Designing a minibinder for an AMP-binding enzyme C-terminal domain

The target is an AMP-binding enzyme C-terminal domain-containing protein from an Actinomycetes bacterium, and the sequence shown may be one domain of it. Its site combines a glycine-rich turn between strands, a loop bearing glutamate and tryptophan, and a helical patch of proline and tyrosine.

Target sequence: MDRESDMILSGGVNIYPREIEDALLLHPEIVEVAVVGRPSREWGEEVVAYVVTNSSRPVEQLVAEAIGDVAPYKRPRQTFLVESLPRNSTGKLLKRELRDQAAATGTTPEVSA

Starting binder, a helical design of 87 residues: PPPDDLLSEEQLRRMFSLIREIIEALNRGDDRAMERALEELFRLVVESGLSIEEVARILKRRAEEFGVPIAHVNMAKLLLEEEARRR

Here is the predicted structure of the unmutated complex.
């Protein structure tokens, strides 16, 4: 079970990354998953997923095949295909780094007043 | 309702109250309460004669006045759109 600090608050609703991660990891072509929240003007936070696969198929199709039992409002709004997830020297997943990366993608960095 | 207003104060109050109910029900896992509140909100939208998009726009404009975060209105809009597709 994810700790409370790992929770995503989207549209006022508590979303727990482990529920989504567990669903995605049932797919045999998905090797690793990390689900995090990113800032969103519309939602407060929105769900994104970082996925490692052993497949040449589009990651969006793999996610669509695996996500069917997760309520639509909990599903990742964007999925990132990555070669690996960031880990420290002991192999522990560094979700803070993923949250920082996700925050950068959630804003258009254009300077527009 | 006044002919110059698209939604009356009473309609707004009821819609925001239902949005709070939907969010609260989702957070406690009460699917039946969420479905009842969503069905009532959907009916109020239909009765208004406005589209879901138009109602959501009005609600976002007035949300702060009624103490409701804009993000909650966005969640309600998504659920209404999903409800409309099922019908």
């Amino acid at each position: 079970m994810d700790r409370e600090s790992d929770m995503i608050l989207s549209g006022g609703v508590n979303i727990y990354p482990r529920e989504i991660e567990d669903a995605l990891l049932l797919h045999p072509e998905i090797v690793e998953v990390a689900v995090v929240g990113r800032p969103s003007r519309e939602w407060g936070e929105e769900v994104v997923a970082y996925v490692v696969t052993n497949s040449s198929r589009p990651v969006e199709q793999l996610v669509a095949e695996a996500i069917g039992d997760v309520a639509p409002y909990k599903r990742p709004r964007q999925t990132f295909l990555v070669e690996s997830l960031p880990r420290n020297s002991t192999g522990k997943l560094l979700k803070r780094e993923l949250r920082d990366q996700a925050a950068a993608t959630g804003t258009t960095p254009e300077v527009s007043a | 309702p006044p002919p110059d207003d698209l939604l009356s104060e009473e309609q707004l109050r009821r819609m925001f109250s239902l949005i709070r109910e939907i969010i609260e029900a989702l957070n406690r896992g009460d699917d039946r309460a969420m479905e009842r509140a969503l069905e009532e909100l959907f009916r109020l939208v239909v009765e208004s004669g406005l589209s879901i998009e138009e109602v959501a726009r009005i609600l976002k404009r007035r949300a702060e006045e009624f103490g409701v975060p804009i993000a909650h209105v966005n969640m309600a809009k998504l659920l209404l759109e999903e409800e409309a597709r099922r019908r």

The structures and binding effects described here, however plausible, are computed rather than measured. The binder meets the site with helices 1 and 4. Every edit is in the binder, and each variant is made from and compared with the baseline, the best design so far.

1. Binder Asn27, on helix 1, hydrogen-bonds to the backbone of target Gly12 and Asn14. What does p.Asn27Phe do? It is predicted to weaken binding greatly, and no reliable bound arrangement emerges. A phenyl ring cannot replace an amide's hydrogen bonds, and it may also be too bulky for this turn.

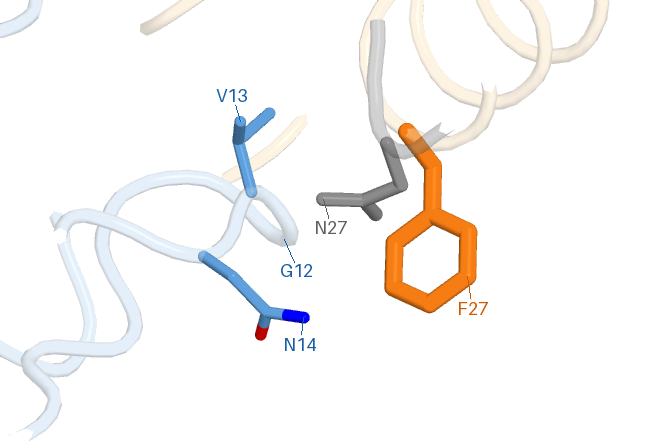
The edit p.Asn27Phe, with the old side chain in gray, the new one in orange, and target Gly12, Val13 and Asn14 in blue. Throughout, dashed lines are the polar contacts of just the one model drawn; the text follows the consensus of the predictions, so the two can differ.

2. On binder helix 4, Ala71 rests against target Gly11 and Trp43, while Asn74 touches target Glu42 and Trp43 and hydrogen-bonds to the Glu42 backbone. What if p.Ala71Thr and p.Asn74Tyr accompany p.Asn27His at the turn? Predicted binding is far weaker, and the binder's placement becomes uncertain. All three side chains grow, so crowding is plausible, but no single edit can be blamed.

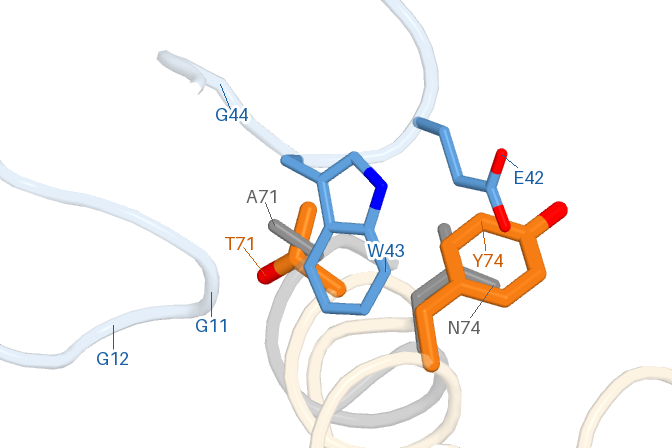
The edits p.Ala71Thr and p.Asn74Tyr beside target Gly11, Gly12, Glu42, Trp43 and Gly44.

3. Binder Met75, on helix 4, lies among target Gly11, Val13, Trp43 and Tyr73. How does p.Met75Glu fare? The variant ranks far lower and yields no dependable model of the complex. The likely cost is taking a carboxylate out of water and into a largely nonpolar pocket.

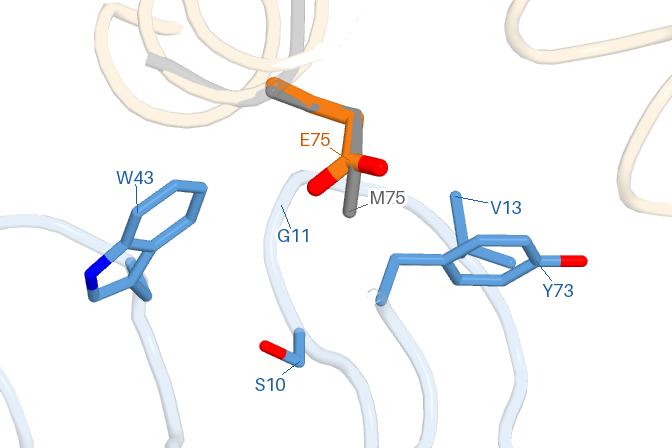
The edit p.Met75Glu among target Ser10, Gly11, Val13, Trp43 and Tyr73.

4. Binder Met75 has aromatic neighbors in target Trp43 and Tyr73. What happens with p.Met75Phe? This edit is predicted to diminish binding sharply, leaving the new contacts uncertain. Hydrophobicity alone seems insufficient: a rigid ring probably cannot fit where slender, flexible methionine does.

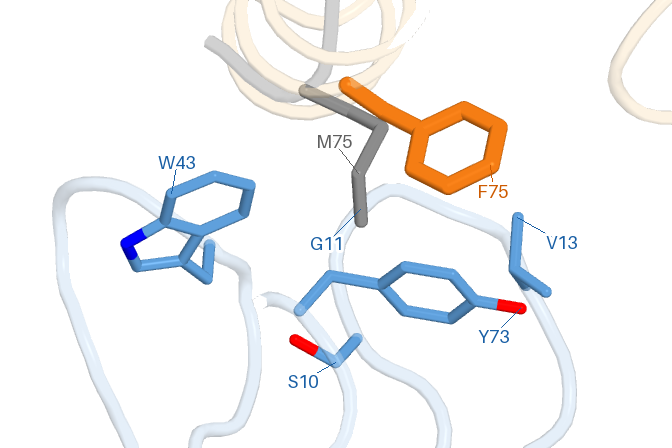
The edit p.Met75Phe with target Ser10, Gly11, Val13, Trp43 and Tyr73.

5. Binder Ile23, on helix 1, covers target Gly12 and Val13. What comes of p.Ile23Gln, together with p.Asn27Ile at the turn and p.Met75Gln in the pocket? The variant is predicted to bind much more weakly and cannot be placed with confidence. Two nonpolar side chains become polar while a hydrogen-bonding one becomes nonpolar, and any of these changes could be responsible.

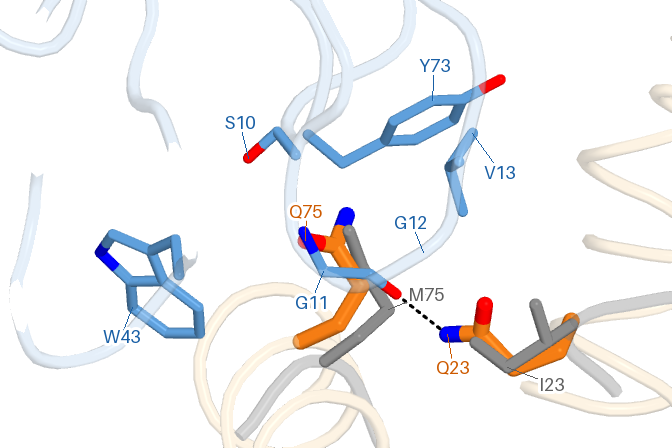
The edits p.Met75Gln and p.Ile23Gln near target Gly11, Gly12, Val13, Trp43 and Tyr73.

6. Binder Leu26, on helix 1, leans against target Val13 and Tyr73. What is the effect of p.Leu26Asp? Predicted binding is much weaker. Asp26 touches and hydrogen-bonds to Tyr73 but no longer reaches Val13. Elsewhere, binder Asn27 gains packing against target Asn14, and binder Ala71 loses target Gly11. The new hydrogen bond probably cannot repay the lost nonpolar contact and the partial burial of a charge.

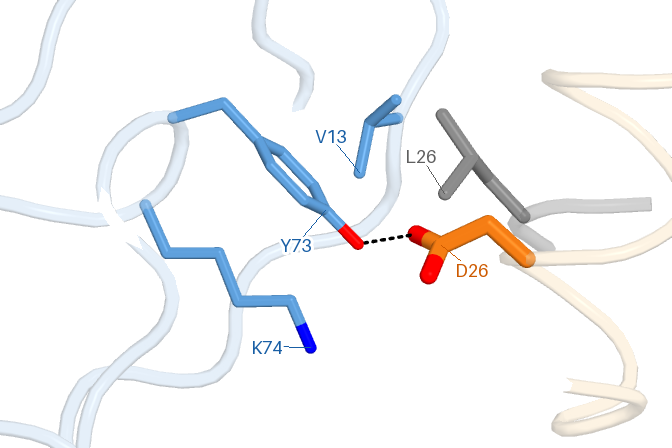
The edit p.Leu26Asp beside target Val13, Tyr73 and Lys74.

7. Binder Leu78, on helix 4, contacts target Trp43 and Tyr73, while binder Asn27 and Asn74 bond to the target backbone. How do p.Asn27Tyr, p.Asn74Met and p.Leu78Phe perform together? They rank far lower than the baseline. Tyr27 lies against target Asn14, Met74 against target Glu42 and Trp43, and Phe78 against target Trp43, Pro72 and Tyr73. Binder Lys60 also gains a salt bridge to Glu42. The asparagines' backbone hydrogen bonds are gone, however, which may outweigh these additions.

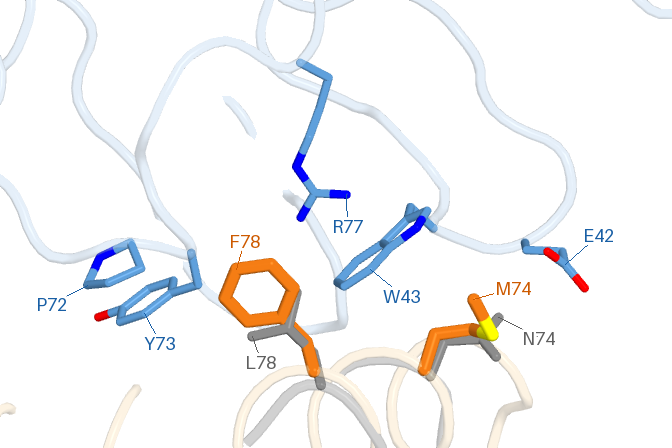
The edits p.Leu78Phe and p.Asn74Met with target Glu42, Trp43, Pro72, Tyr73 and Arg77.

8. Binder Ile23 touches target Gly12 and Val13, binder Leu78 spans target Trp43 and Tyr73, and binder Ile70, on helix 4, makes no lasting contact. What follows from p.Ile23Thr, p.Ile70Met and p.Leu78Ile? The combination is predicted to weaken binding greatly. Thr23 keeps only Gly12, Ile78 keeps only Trp43, and Met70 stays off the interface. Reduced coverage of Val13 and Tyr73 is a likely cause, though the edits' shares are unknown.

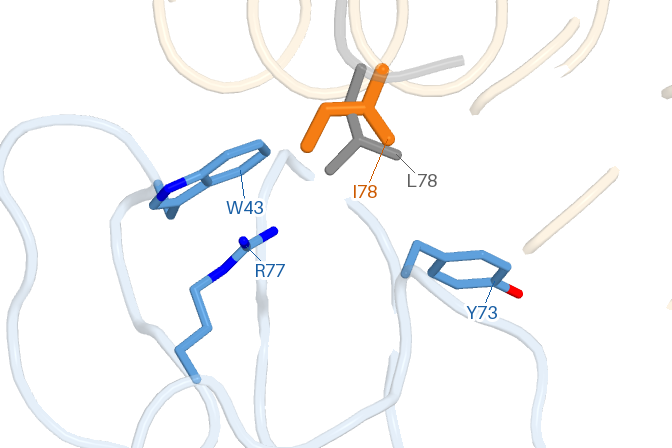
The edit p.Leu78Ile beside target Trp43, Tyr73 and Arg77.

9. Binder Asn74 bonds to the backbone of target Glu42 and also touches target Trp43. Does the similarly shaped side chain of p.Asn74Asp change anything? Predicted binding is weaker. Asp74 still touches both residues, but the hydrogen bond disappears and its negative charge sits near that of Glu42. Losing the amide donor and adding repulsion probably both contribute.

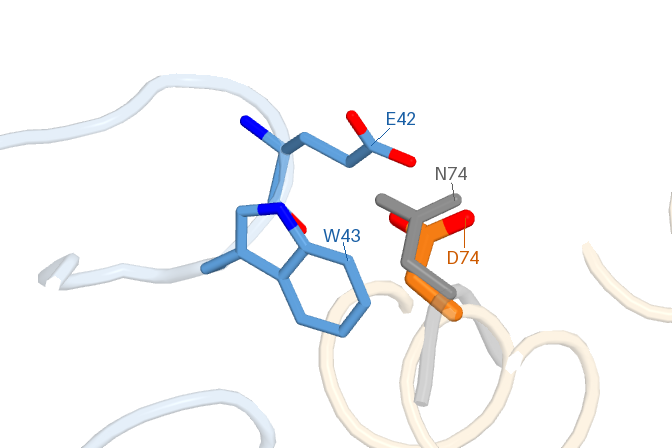
The edit p.Asn74Asp next to target Glu42 and Trp43.

10. Binder Asn27 reaches the backbone of target Gly12 and Asn14. How does a smaller polar residue, introduced by p.Asn27Ser, compare? The variant is predicted to bind far more weakly. Ser27 only grazes target Gly12, Val13 and Asn14. Its hydroxyl appears too short to reproduce the amide's bonds, suggesting that geometry matters as well as polarity.

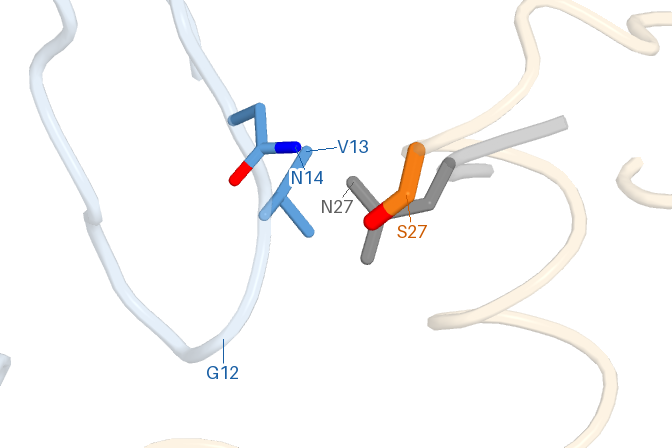
The edit p.Asn27Ser with target Gly12, Val13 and Asn14.

11. Binder Leu78 sits against target Trp43 and Tyr73. What does p.Leu78Phe do alone? It is predicted to strengthen binding, and it enters the baseline. Phe78 retains both neighbors and adds target Pro72, probably because its broad ring covers more of this ring-rich surface. The loss in variant 7 therefore likely comes from the accompanying asparagine edits.

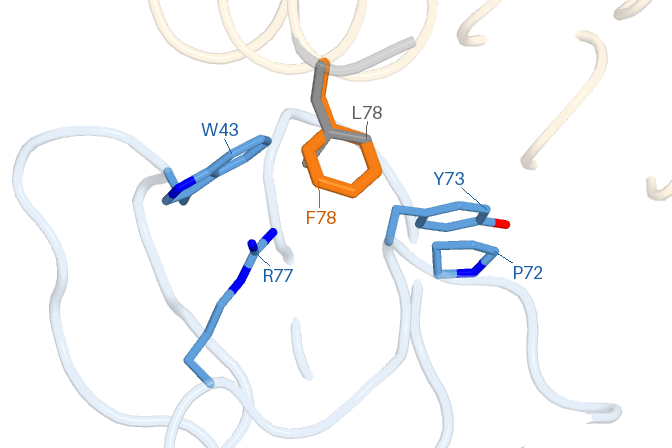
The edit p.Leu78Phe beside target Trp43, Pro72, Tyr73 and Arg77.

12. Binder Ile23, Leu26 and Met75 all touch target Val13, and the latter two also meet target Tyr73. What results from p.Ile23Met, p.Leu26Gln and p.Met75Ala? The variant ranks far lower than the new baseline, with no trustworthy bound structure. Alanine may leave the pocket empty and glutamine may disrupt its nonpolar edge, but the effects cannot be separated.

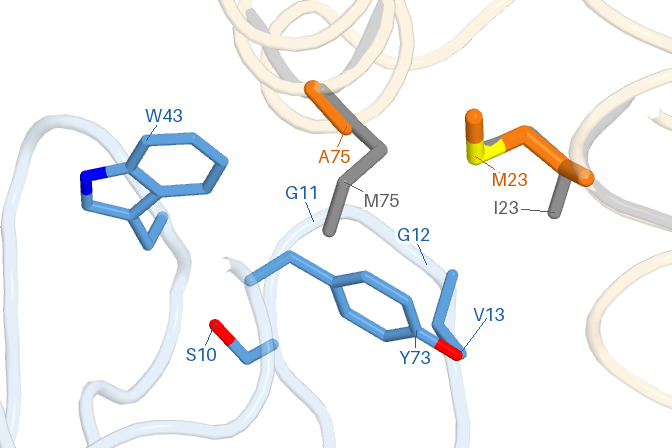
The edits p.Met75Ala and p.Ile23Met, overlaid on the baseline's pose, with target Gly11, Gly12, Val13, Trp43 and Tyr73.

13. In this baseline, binder Asn27 touches target Val13 besides making its backbone bonds, binder His72 on helix 4 meets target Gly12, and binder Phe78 covers target Trp43, Pro72 and Tyr73. What about p.Asn27Asp, p.His72Val and p.Phe78Tyr? Predicted binding is far weaker. Asp27 hydrogen-bonds to target Asn14 but not Gly12, Val72 merely brushes target Gly11 and Gly12, and binder Ala71 loses Gly11. Tyr78 keeps the old ring's partners, so the trouble may lie at the turn, where aspartate lacks asparagine's donor group.

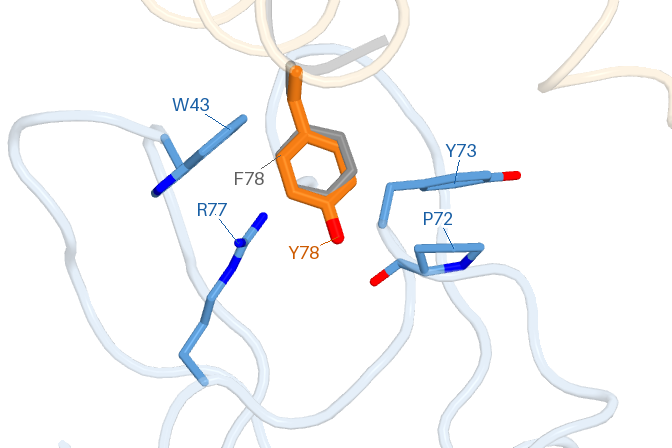
The edit p.Phe78Tyr with target Trp43, Pro72, Tyr73 and Arg77.

14. Binder Ile23 and Asn27 engage the turn around target Gly12, and binder Met75 fills the adjoining pocket. Where do p.Ile23Gln, p.Asn27Thr and p.Met75Tyr lead? Together they are predicted to diminish binding greatly, and the binding geometry is unresolved. A short hydroxyl residue at 27 and a ring at 75 echo variants 10 and 4, so similar problems of reach and fit may apply.

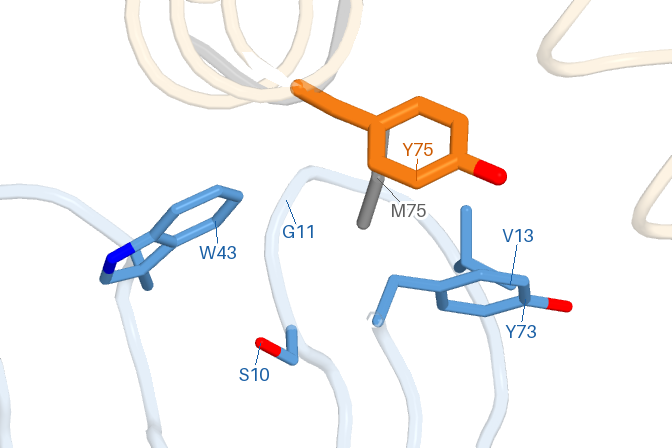
The edit p.Met75Tyr, overlaid on the baseline's pose, with target Ser10, Gly11, Val13, Trp43 and Tyr73.

15. Binder Arg85, on helix 4, has no persistent partner on the target. What does p.Arg85Ala change? Predicted binding is about the same, and the baseline keeps Arg85. Ala85 makes no lasting contact either, which suggests that this position lies outside the interface.

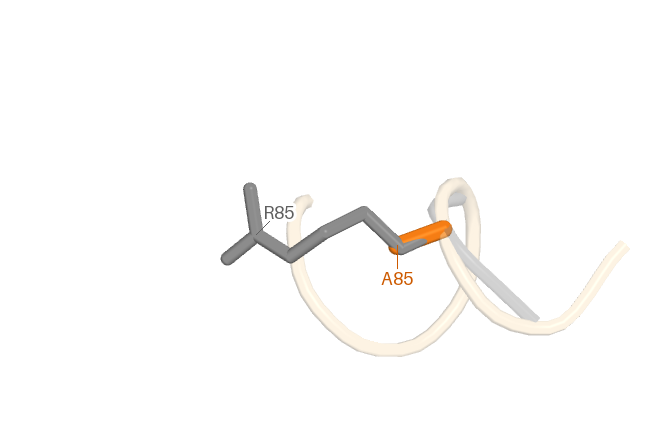
The edit p.Arg85Ala, with no target residue near enough to be drawn.

16. Binder Met34, on helix 2, and Ile70 lack stable target contacts, while binder His72 rests on target Gly12. How do p.Met34Ala, p.Ile70Lys and p.His72Glu fare? The variant is predicted to bind more tightly, and all three edits join the baseline. Glu72 still touches Gly12, and neither Ala34 nor Lys70 engages the target steadily. The contacts do not explain the gain or single out an edit.

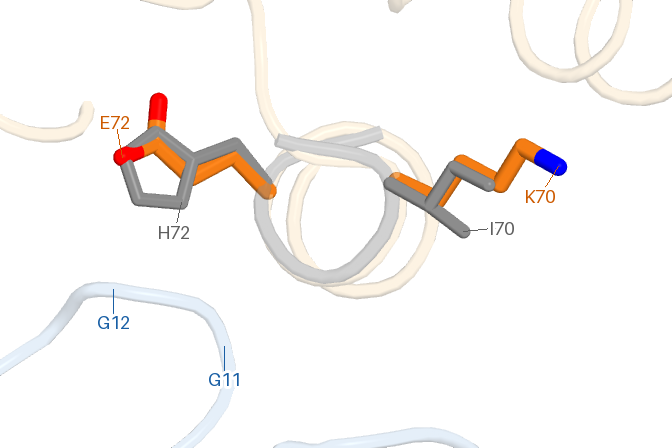
The edits p.His72Glu and p.Ile70Lys near target Gly11 and Gly12.

17. Binder Glu72 now lies against target Gly12. What happens with p.Glu72Ala? The variant ranks about level with the baseline, so Glu72 stays. Ala72 has only a glancing contact with target Gly11. The glutamate side chain thus seems dispensable, and the preceding gain may stem from removing histidine or from the other two edits.

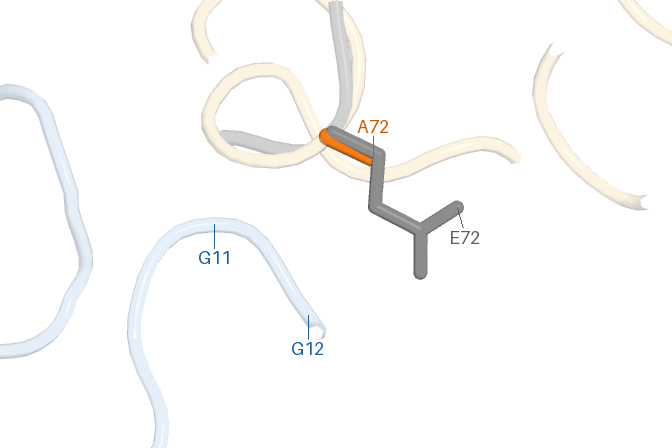
The edit p.Glu72Ala beside target Gly11 and Gly12.

18. Binder Met75 still contacts target Gly11, Val13, Trp43 and Tyr73. How does p.Met75Ile, with a nonpolar side chain of similar size, compare? It is predicted to weaken binding, and Met75 stays. Ile75 keeps Gly11, Trp43 and Tyr73 but loses Val13. Its shorter, branched shape probably cannot extend across the whole pocket.

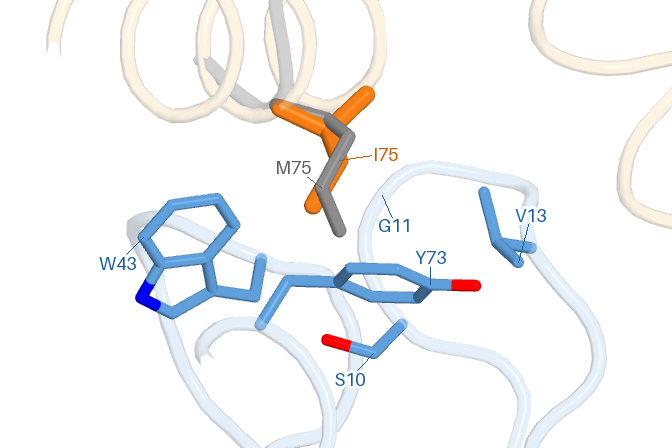
The edit p.Met75Ile among target Ser10, Gly11, Val13, Trp43 and Tyr73.

The best design overall is variant 16, which carries p.Met34Ala, p.Ile70Lys, p.His72Glu and p.Leu78Phe. It ranks far higher than the starting binder, and its interface is predicted with confidence.

Final sequence: PPPDDLLSEEQLRRMFSLIREIIEALNRGDDRAAERALEELFRLVVESGLSIEEVARILKRRAEEFGVPKAEVNMAKFLLEEEARRR

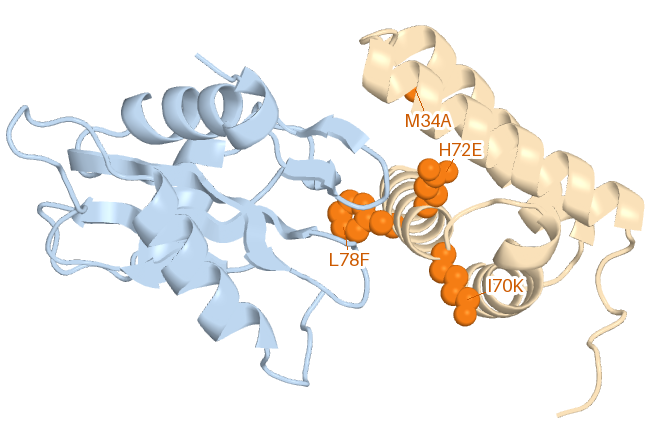
The whole final complex, with the target in pale blue, the binder in pale orange, and side chains that differ from the start as orange spheres.

Against this target, the predictions favor a closely fitted nonpolar patch flanked by amides that bond to the target backbone. Binder position 75 prefers flexible methionine between target Gly11, Val13, Trp43 and Tyr73. Binder Ile23 and Leu26 supply nonpolar cover for target Val13, and phenylalanine at binder position 78, the only edit with an isolated predicted gain, spans target Trp43, Pro72 and Tyr73. Asparagine is favored at binder position 27, facing target Gly12 and Asn14, and at 74, facing target Glu42. Binder Ala71 and Glu82 also touch the target, though neither is tested alone, while binder positions 72 and 85 tolerate alanine.

The predictions argue against acidic residues at binder positions 26, 74 and 75, a ring or a branched side chain at 75, and giving up the amide at 27 for something shorter or bulkier. New contacts elsewhere are not expected to compensate readily for lost backbone hydrogen bonds or lost nonpolar packing.